The target was the WD40 repeat-containing protein SMU1 from Fungi incertae sedis.

Target sequence: MWDLKTGELLRTFAGHTRGLACVQFDGKTIVSGSSDQLIKVWEADSGQCIQTLRGHKDLVRTLHFTGGRRAVSGSYDQTIKVWDIVSGECTLDLKDVHTSWVFDVQFDTSRIVSTSQDQKIVIWDFSKELHVSDID

Starting nanobody, numbered sequentially along the chain: QVQLQESGGGLVQPGGSLRLSCAASGSLSEVIAMGWYRQTPGNQRELVATISIGGNTNYADSLKGRFTISRENAENTVYLQMNSLKPEDTAIYYCKYEDLRGIGRDEDYWGQGTQVTVSS

Predicted starting complex, target first:
């Protein structure tokens, strides 16, 4: 964590045992994903790791987090997981959406959008059926 | 600089087998995925198989069951076991490595290729 005005190093966050693939920051909370299969939640001001989210079986390739209690992760284990970062619970596990590595995820109040090496964009809509399209 | 070198290619009879290997020289930070691709003249490289750091494999649908990708855990070495080879498998086979530092930068590493020829 760096000061944008001075270029000063403010804080180093240690705890992952392998390199990081993704990070999200809302100004107070940092969410990180790693090749160690873990997601960690940090309090930016203290540097404290306040949660470790376990369950992925491969690289956590991508994260989406916009400051609420919800984070969404995509992994090379072909799954998309939704997390409550306060409780540490995996609240939704999408195992059969993609047939290859997940490269990117985003979410809003009702939908998750994901991309994968399987060359598909998938939209999971909590109020509707799953929508799938091929990308070239 | 990272350099990848394929080996194990050559001439084989239909129904035969080959085992390709790919070794890296130079400094890699953390290899998160490895793979094999093949190319015939006038065509783009096509996926053969990939394997992630966690061991998750993917195969081209047409090759499933005949080819097996594997990796050595500690040695950034990837293998392709090719069984029941057909003349249509004739191609140049390339290995590919993904490094963690290359995520989002399109900086994958490619080998120079090894020729596999299947002829009666």
């Amino acid at each position: 964590m760096w000061d944008l005005k001075t270029g000063e190093l403010l804080r180093t966050f240690a705890g992952h045992t392998r390199g990081l693939a993704c990070v999200q920051f809302d100004g107070k909370t940092i969410v990180s994903g790693s090749s160690d299969q873990l997601i960690k939640v940090w309090e930016a001001d203290s540097g404290q790791c306040i949660q470790t989210l376990r369950g992925h079986k491969d690289l956590v390739r991508t994260l989406h987090f916009t400051g609420g209690r919800r984070a969404v992760s995509g992994s090379y284990d072909q799954t998309i997981k939704v997390w409550d970062i306060v409780s540490g619970e995996c609240t939704l596990d999408l195992k059969d959406v993609h047939t290859s590595w997940v490269f990117d995820v985003q979410f809003d109040t009702s939908r998750i959008v994901s991309t994968s090496q399987d060359q598909k964009i998938v939209i999971w809509d909590f109020s509707k059926e799953l929508h799938v399209s091929d990308i070239d | 600089q990272v350099q990848l070198q394929e080996s194990g290619g050559g001439l084989v009879q239909p129904g035969g087998s080959l085992r390709l290997s790919c070794a890296a020289s130079g400094s890699l930070s953390e290899v998160i995925a490895m793979g094999w691709y093949r190319q015939t003249p006038g065509n783009q490289r096509e996926l053969v198989a990939t394997i992630s750091i966690g061991g998750n494999t993917n195969y081209a649908d047409s090759l499933k069951g005949r080819f097996t990708i594997s990796r050595e855990n500690a040695e950034n070495t990837v293998y392709l076991q090719m069984n029941s080879l057909k003349p249509e498998d004739t191609a140049i086979y390339y290995c590919k490595y993904e490094d963690l530092r290359g995520i989002g930068r399109d900086e994958d590493y490619w080998g120079q290729g090894t020729q596999v020829t299947v002829s009666s």

All structures and effects on binding described here were computed, and none was measured.

## Variant 1: I103P

Replacing I103 with proline in the binder's CDR3 increased predicted affinity. The isoleucine had rested against target A21 and R61, whereas the proline lay along L20, C22 and V23. Binder G104 also gained a backbone-to-backbone hydrogen bond with target A21, and binder D106 a salt bridge with target R61. The rigid ring probably shaped the loop to fit this largely nonpolar stretch. This variant became the current lead.

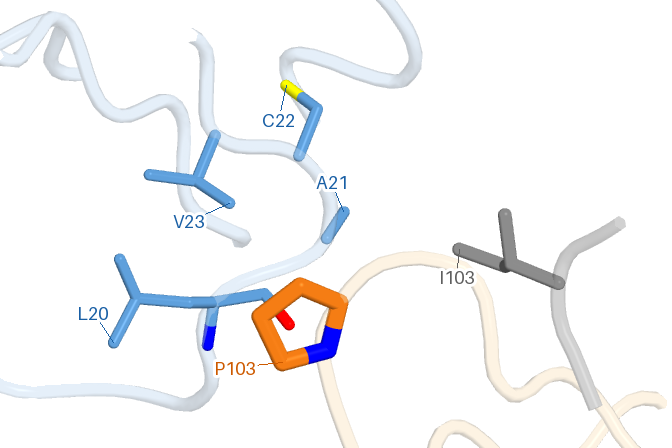
I103P near target L20, A21, C22 and V23, with the old binder laid onto the new pose (old side chain gray, new one orange, target blue). Only one of the repeated predictions is pictured each time, with dashes for its possible hydrogen bonds; some don't hold up in repeat predictions, and the text doesn't count them.

## Variant 2: L100E

L100E, also in CDR3, was strongly disfavored by the calculation. The leucine had covered target G19, L20 and A21, and the glutamate variant could not be placed reliably. A charge is probably costly on a patch that offers mostly backbone and hydrocarbon. L100 was kept.

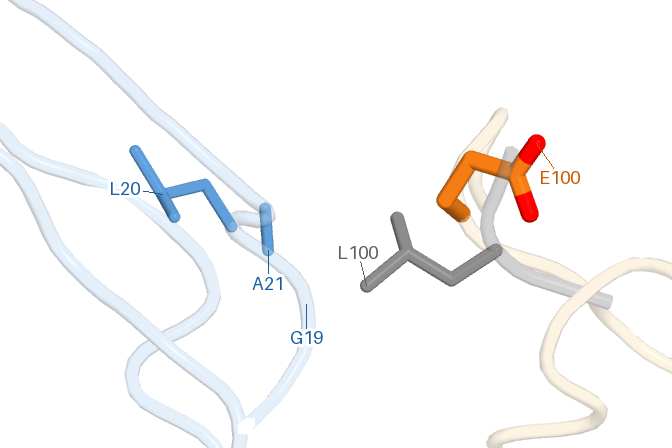
L100E with target G19, L20 and A21.

## Variant 3: T50F

With T50F in CDR2, the nanobody was expected to be a weaker binder. Both side chains touched target W101, but only threonine hydrogen-bonded to target Q117. Binder N56 also lost its backbone hydrogen bond to W101, and binder N58 no longer leaned on target S100. The bulky, nonpolar ring may have disturbed these neighbors, and it was not carried forward.

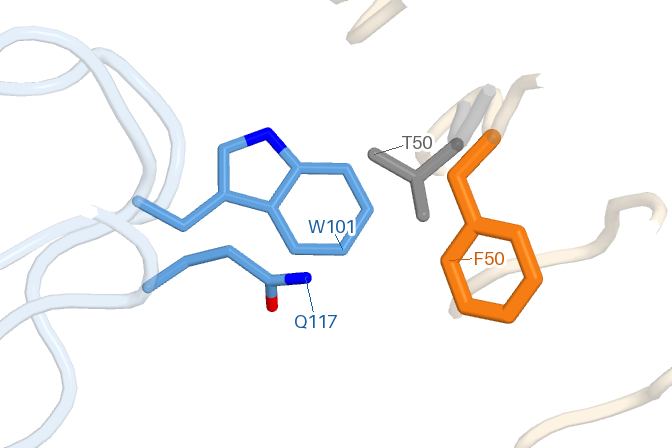
T50F beside target W101 and Q117.

## Variant 4: N56L/L100P

Predicted affinity fell sharply for N56L/L100P, and no dependable binding mode emerged. In CDR2, N56 had hydrogen-bonded to target D58 and, through its backbone, to W101, while L100 had covered target G19 to A21. Leucine has no side-chain hydrogen-bond donor, and proline is shorter than leucine and restricts the backbone. Either replacement could have been responsible, and both were dropped.

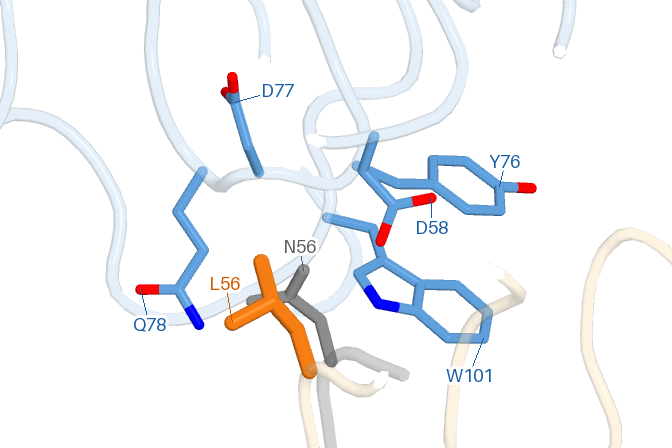
N56L with target D58, Y76, D77, Q78 and W101.

## Variant 5: G54T

G54T in CDR2 was computed to be unfavorable. Glycine had bonded to target D58 through its backbone, and threonine both touched and hydrogen-bonded to that residue. The surrounding loop changed partners, however. Binder N56 exchanged its bonds to target D58 and W101 for one to the Y76 backbone, binder N58 gained a bond to target Q78, and binder S52 lost contact with Y76. The branched side chain seemingly forced a poorer arrangement, so G54 stayed.

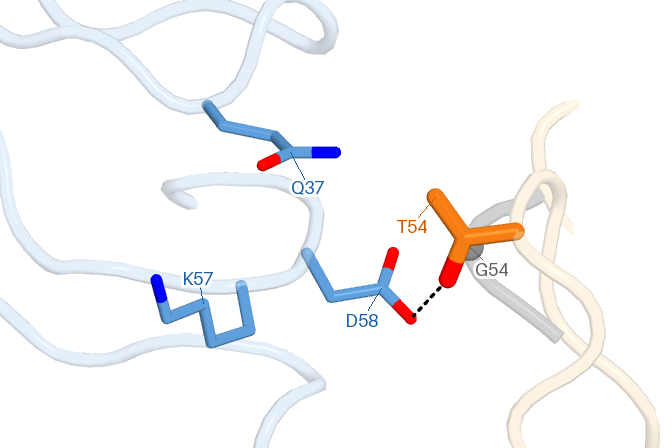
G54T near target Q37, K57 and D58.

## Variant 6: E30D/A33V

The CDR1 pair E30D/A33V was favored by the calculation. Aspartate kept the glutamate's salt bridge with target R18 and its hydrogen bonds to S35 and the G19 backbone, and also fitted against R18 and G19. Valine extended the alanine's contact with target W101 to Y76, as suits a larger nonpolar group beside aromatic rings.

Binder I53 gained contact with target R18, and binder P103 with A21. Meanwhile, binder T50 drew away from target W101 and Q117, and binder N58 stopped leaning on S100. Closer packing may have outweighed these losses, though neither replacement was tested alone. The pair became the current lead.

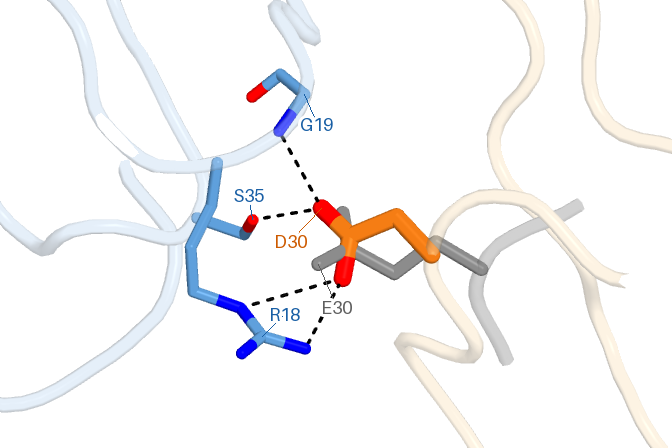
E30D with target R18, G19 and S35.

## Variant 7: D30F/G54E

D30F/G54E was expected to be a much weaker binder, and its position on the target was uncertain. Phenylalanine could not reproduce the aspartate's polar bonds to target R18, G19 and S35. Glutamate brought a negative charge to where G54 had bonded to target D58, itself acidic. Both were plausible liabilities, and the current lead was retained.

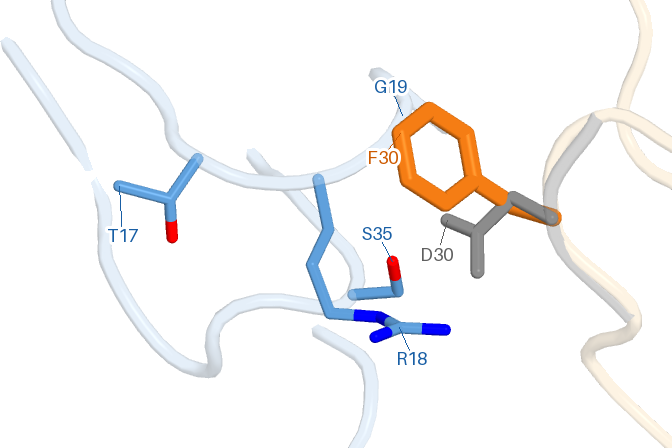
D30F near target T17, R18, G19 and S35, with the variant laid onto the earlier design's pose.

## Variant 8: G102N

G102N in CDR3 caused a large decrease in predicted affinity. Glycine and asparagine alike only grazed target L20, but the adjacent binder P103 lost its contacts with target C22 and V23. Glycine adopts backbone angles that are harder for other residues, so it may have allowed the proline to seat. G102 was kept.

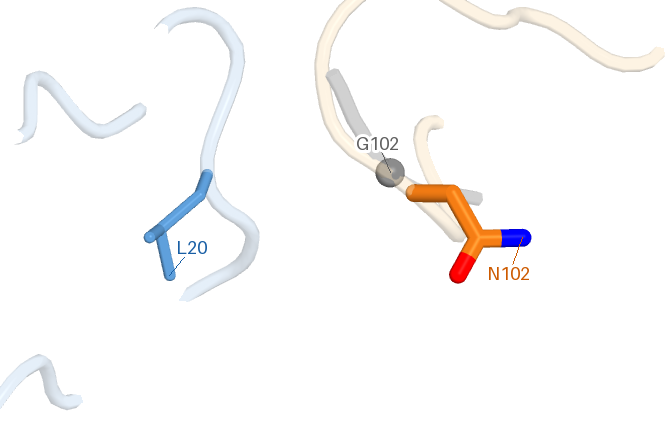
G102N next to target L20.

## Variant 9: D30E/P103I

Restoring two starting residues with D30E/P103I was computed to be highly unfavorable. Glutamate preserved the salt bridge and hydrogen bonds at position 30, giving up only the close fit against target G19. Isoleucine abandoned the proline's whole patch, from target L20 to V23, and touched R61 instead. Together with variant 1, this suggested that losing the proline contributed to the decline. The current lead stood.

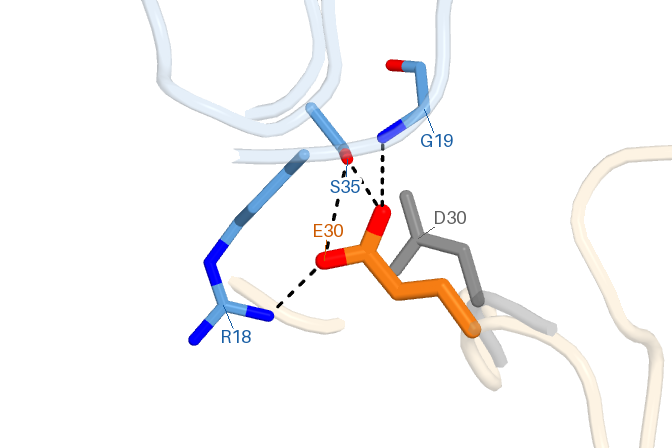
D30E with target R18, G19 and S35.

## Variant 10: D30Q/D106N

The calculation disfavored D30Q/D106N, which exchanged two acids for neutral amides. Q30 still lay against target R18 but lost the salt bridge and the interactions with G19 and S35. In CDR3, N106 made only marginal contact with target R61, where aspartate had formed a salt bridge. Binder V33 also left target Y76, and binder P103 left A21. The target's arginines appeared to prefer charged partners, although the two effects were not separated. Both aspartates stayed.

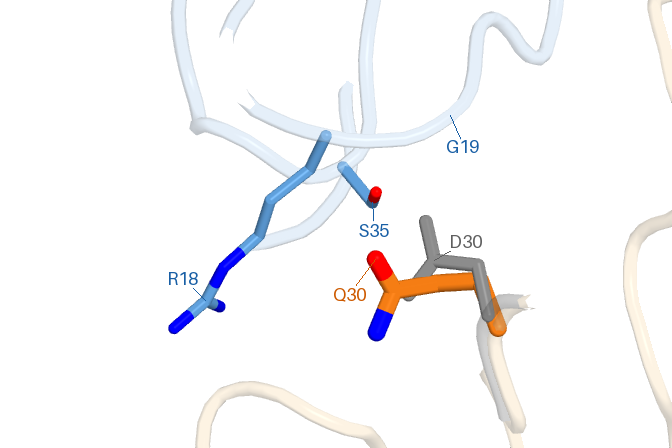
D30Q with target R18, G19 and S35.

## Variant 11: N58T/G104I

Predicted affinity decreased with N58T/G104I. Threonine traded the asparagine's hydrogen bond to target S100 for one to Q117 and a contact with W101, which binder N56 now touched as well. Isoleucine, like the glycine before it, hardly reached target A21. Binder P103 lost target L20 and A21, and binder V33 lost Y76. These losses may have outweighed the gains, but could not be assigned to one replacement. Neither was kept.

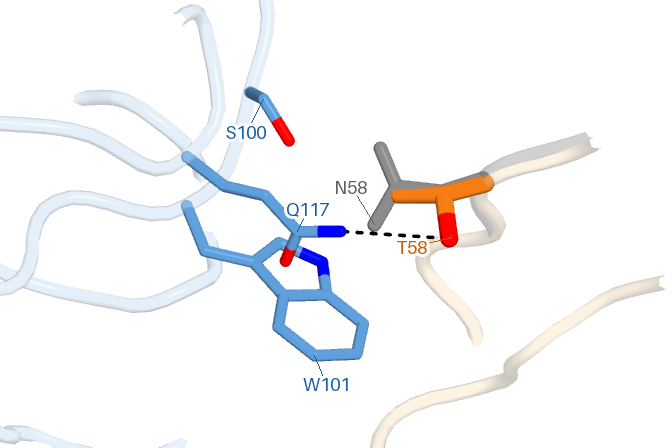
N58T among target S100, W101 and Q117.

## Variant 12: D30E/N56Q/N58Q

Lengthening three side chains with D30E/N56Q/N58Q was strongly disfavored by the calculation. E30 kept the hydrogen bonds to target G19 and S35 but lost R18, including the salt bridge. Q56 touched target D58 without the former hydrogen bond, while Q58 still bonded to S100. Binder L100 and P103 also lost target L20 and A21, respectively. The chemical groups were unchanged, so their added reach probably spoiled the fit. The current lead was unchanged.

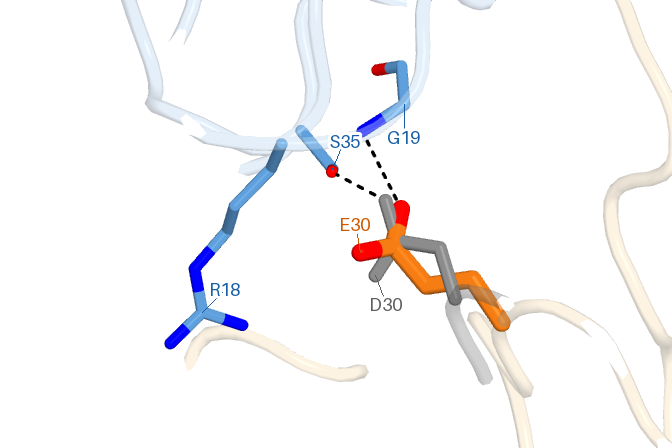
D30E beside target R18, G19 and S35.

## Variant 13: T50K/N58H/G104R

T50K/N58H/G104R was expected to be a stronger binder. Where T50 had only brushed target W101, lysine lay against W101 and Q117 and hydrogen-bonded to Q117, a good use of a long hydrocarbon chain with a polar tip. Histidine kept the bond to target S100 and added contact with Q117. R104 formed a backbone-to-backbone hydrogen bond with target A21, although binder P103 lost its contact there. Glycine had made that bond in variant 1, so it did not require arginine. The individual contributions were unresolved, and all three entered the current lead.

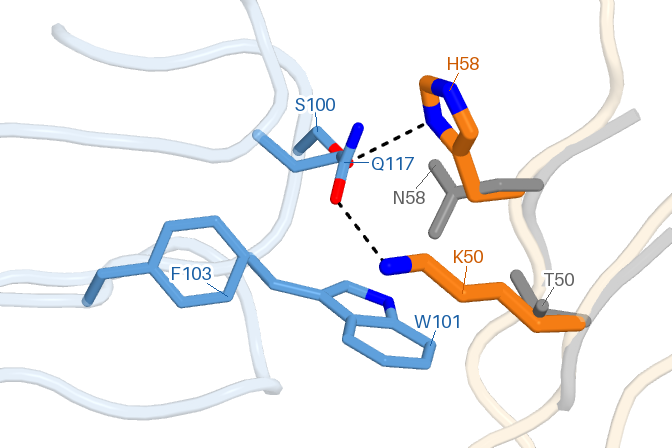
N58H and T50K with target S100, W101, F103 and Q117.

## Variant 14: V33R/I51M

Predicted affinity dropped steeply with V33R/I51M. Arginine kept the valine's contacts with target Y76 and W101 and added a hydrogen bond to Y76. Methionine in CDR2, like isoleucine, scarcely met W101. Binder D30, however, lost target R18 and its bond to the G19 backbone, and binder E75 and S29 took over those respective partners. The large arginine may have displaced CDR1, though a role for methionine could not be excluded. Both were discarded.

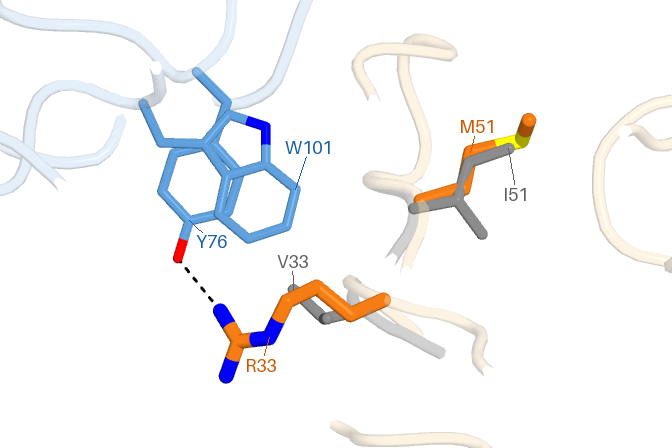
V33R and I51M near target Y76 and W101.

## Variant 15: K50T/H58N/P103I

The triple reversion K50T/H58N/P103I was computed to be very unfavorable. T50 lost target Q117 and retained little contact with W101, while N58 kept the S100 bond but no longer reached Q117. Isoleucine again touched target R61 in place of L20, C22 and V23, and binder D106 lost its salt bridge to R61. Binder N56 regained a backbone bond to target W101, apparently too little to offset the losses in both loops. The reversions were not kept.

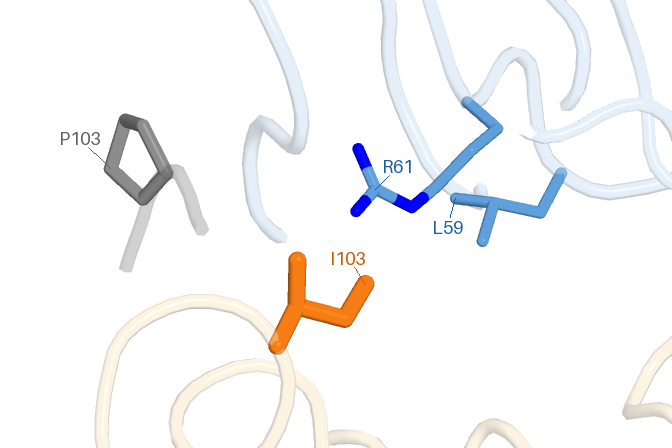
P103I near target L59 and R61, with the old binder laid onto the new pose.

## Final design

The best design was variant 13, carrying E30D/A33V/T50K/N58H/I103P/G104R. It was expected to be a much stronger binder than the starting nanobody, with moderate confidence in the modelled interface.

Final sequence: QVQLQESGGGLVQPGGSLRLSCAASGSLSDVIVMGWYRQTPGNQRELVAKISIGGNTHYADSLKGRFTISRENAENTVYLQMNSLKPEDTAIYYCKYEDLRGPRRDEDYWGQGTQVTVSS

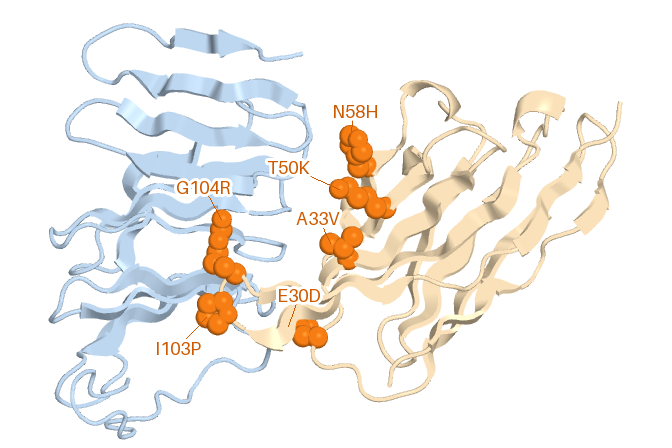
The whole final complex, with the target pale blue, the binder pale orange and side chains that differ from the start as orange spheres.

## What the target wanted

Along target G19 to V23, the predictions favored a nonpolar, well-shaped CDR3: leucine at binder position 100, glycine at 102 and proline at 103, with the backbone of 104 bonding to A21. They also favored acids opposite the target's arginines, with binder D30 engaging R18, G19 and S35, and binder D106 pairing with R61.

Around target Y76 and W101, the best design used a small hydrophobic residue, V33, while its K50 and H58 reached the polar edge at target Q117 and S100. Compact binder residues S52, G54 and N56 hydrogen-bonded to target D58, and binder I32 and I53 rested against target L59 and R18. Much of the support for positions 30, 33, 50, 56, 58, 104 and 106 came from combined replacements, so those preferences were less certain.

The predictions argued against glutamate at binder position 100, asparagine at 102, isoleucine at 103, phenylalanine at 50 and threonine at 54. More tentatively, they disfavored neutralizing the acids, lengthening N56 or placing arginine at 33. A new local contact was seldom favored when established contacts elsewhere were lost with it.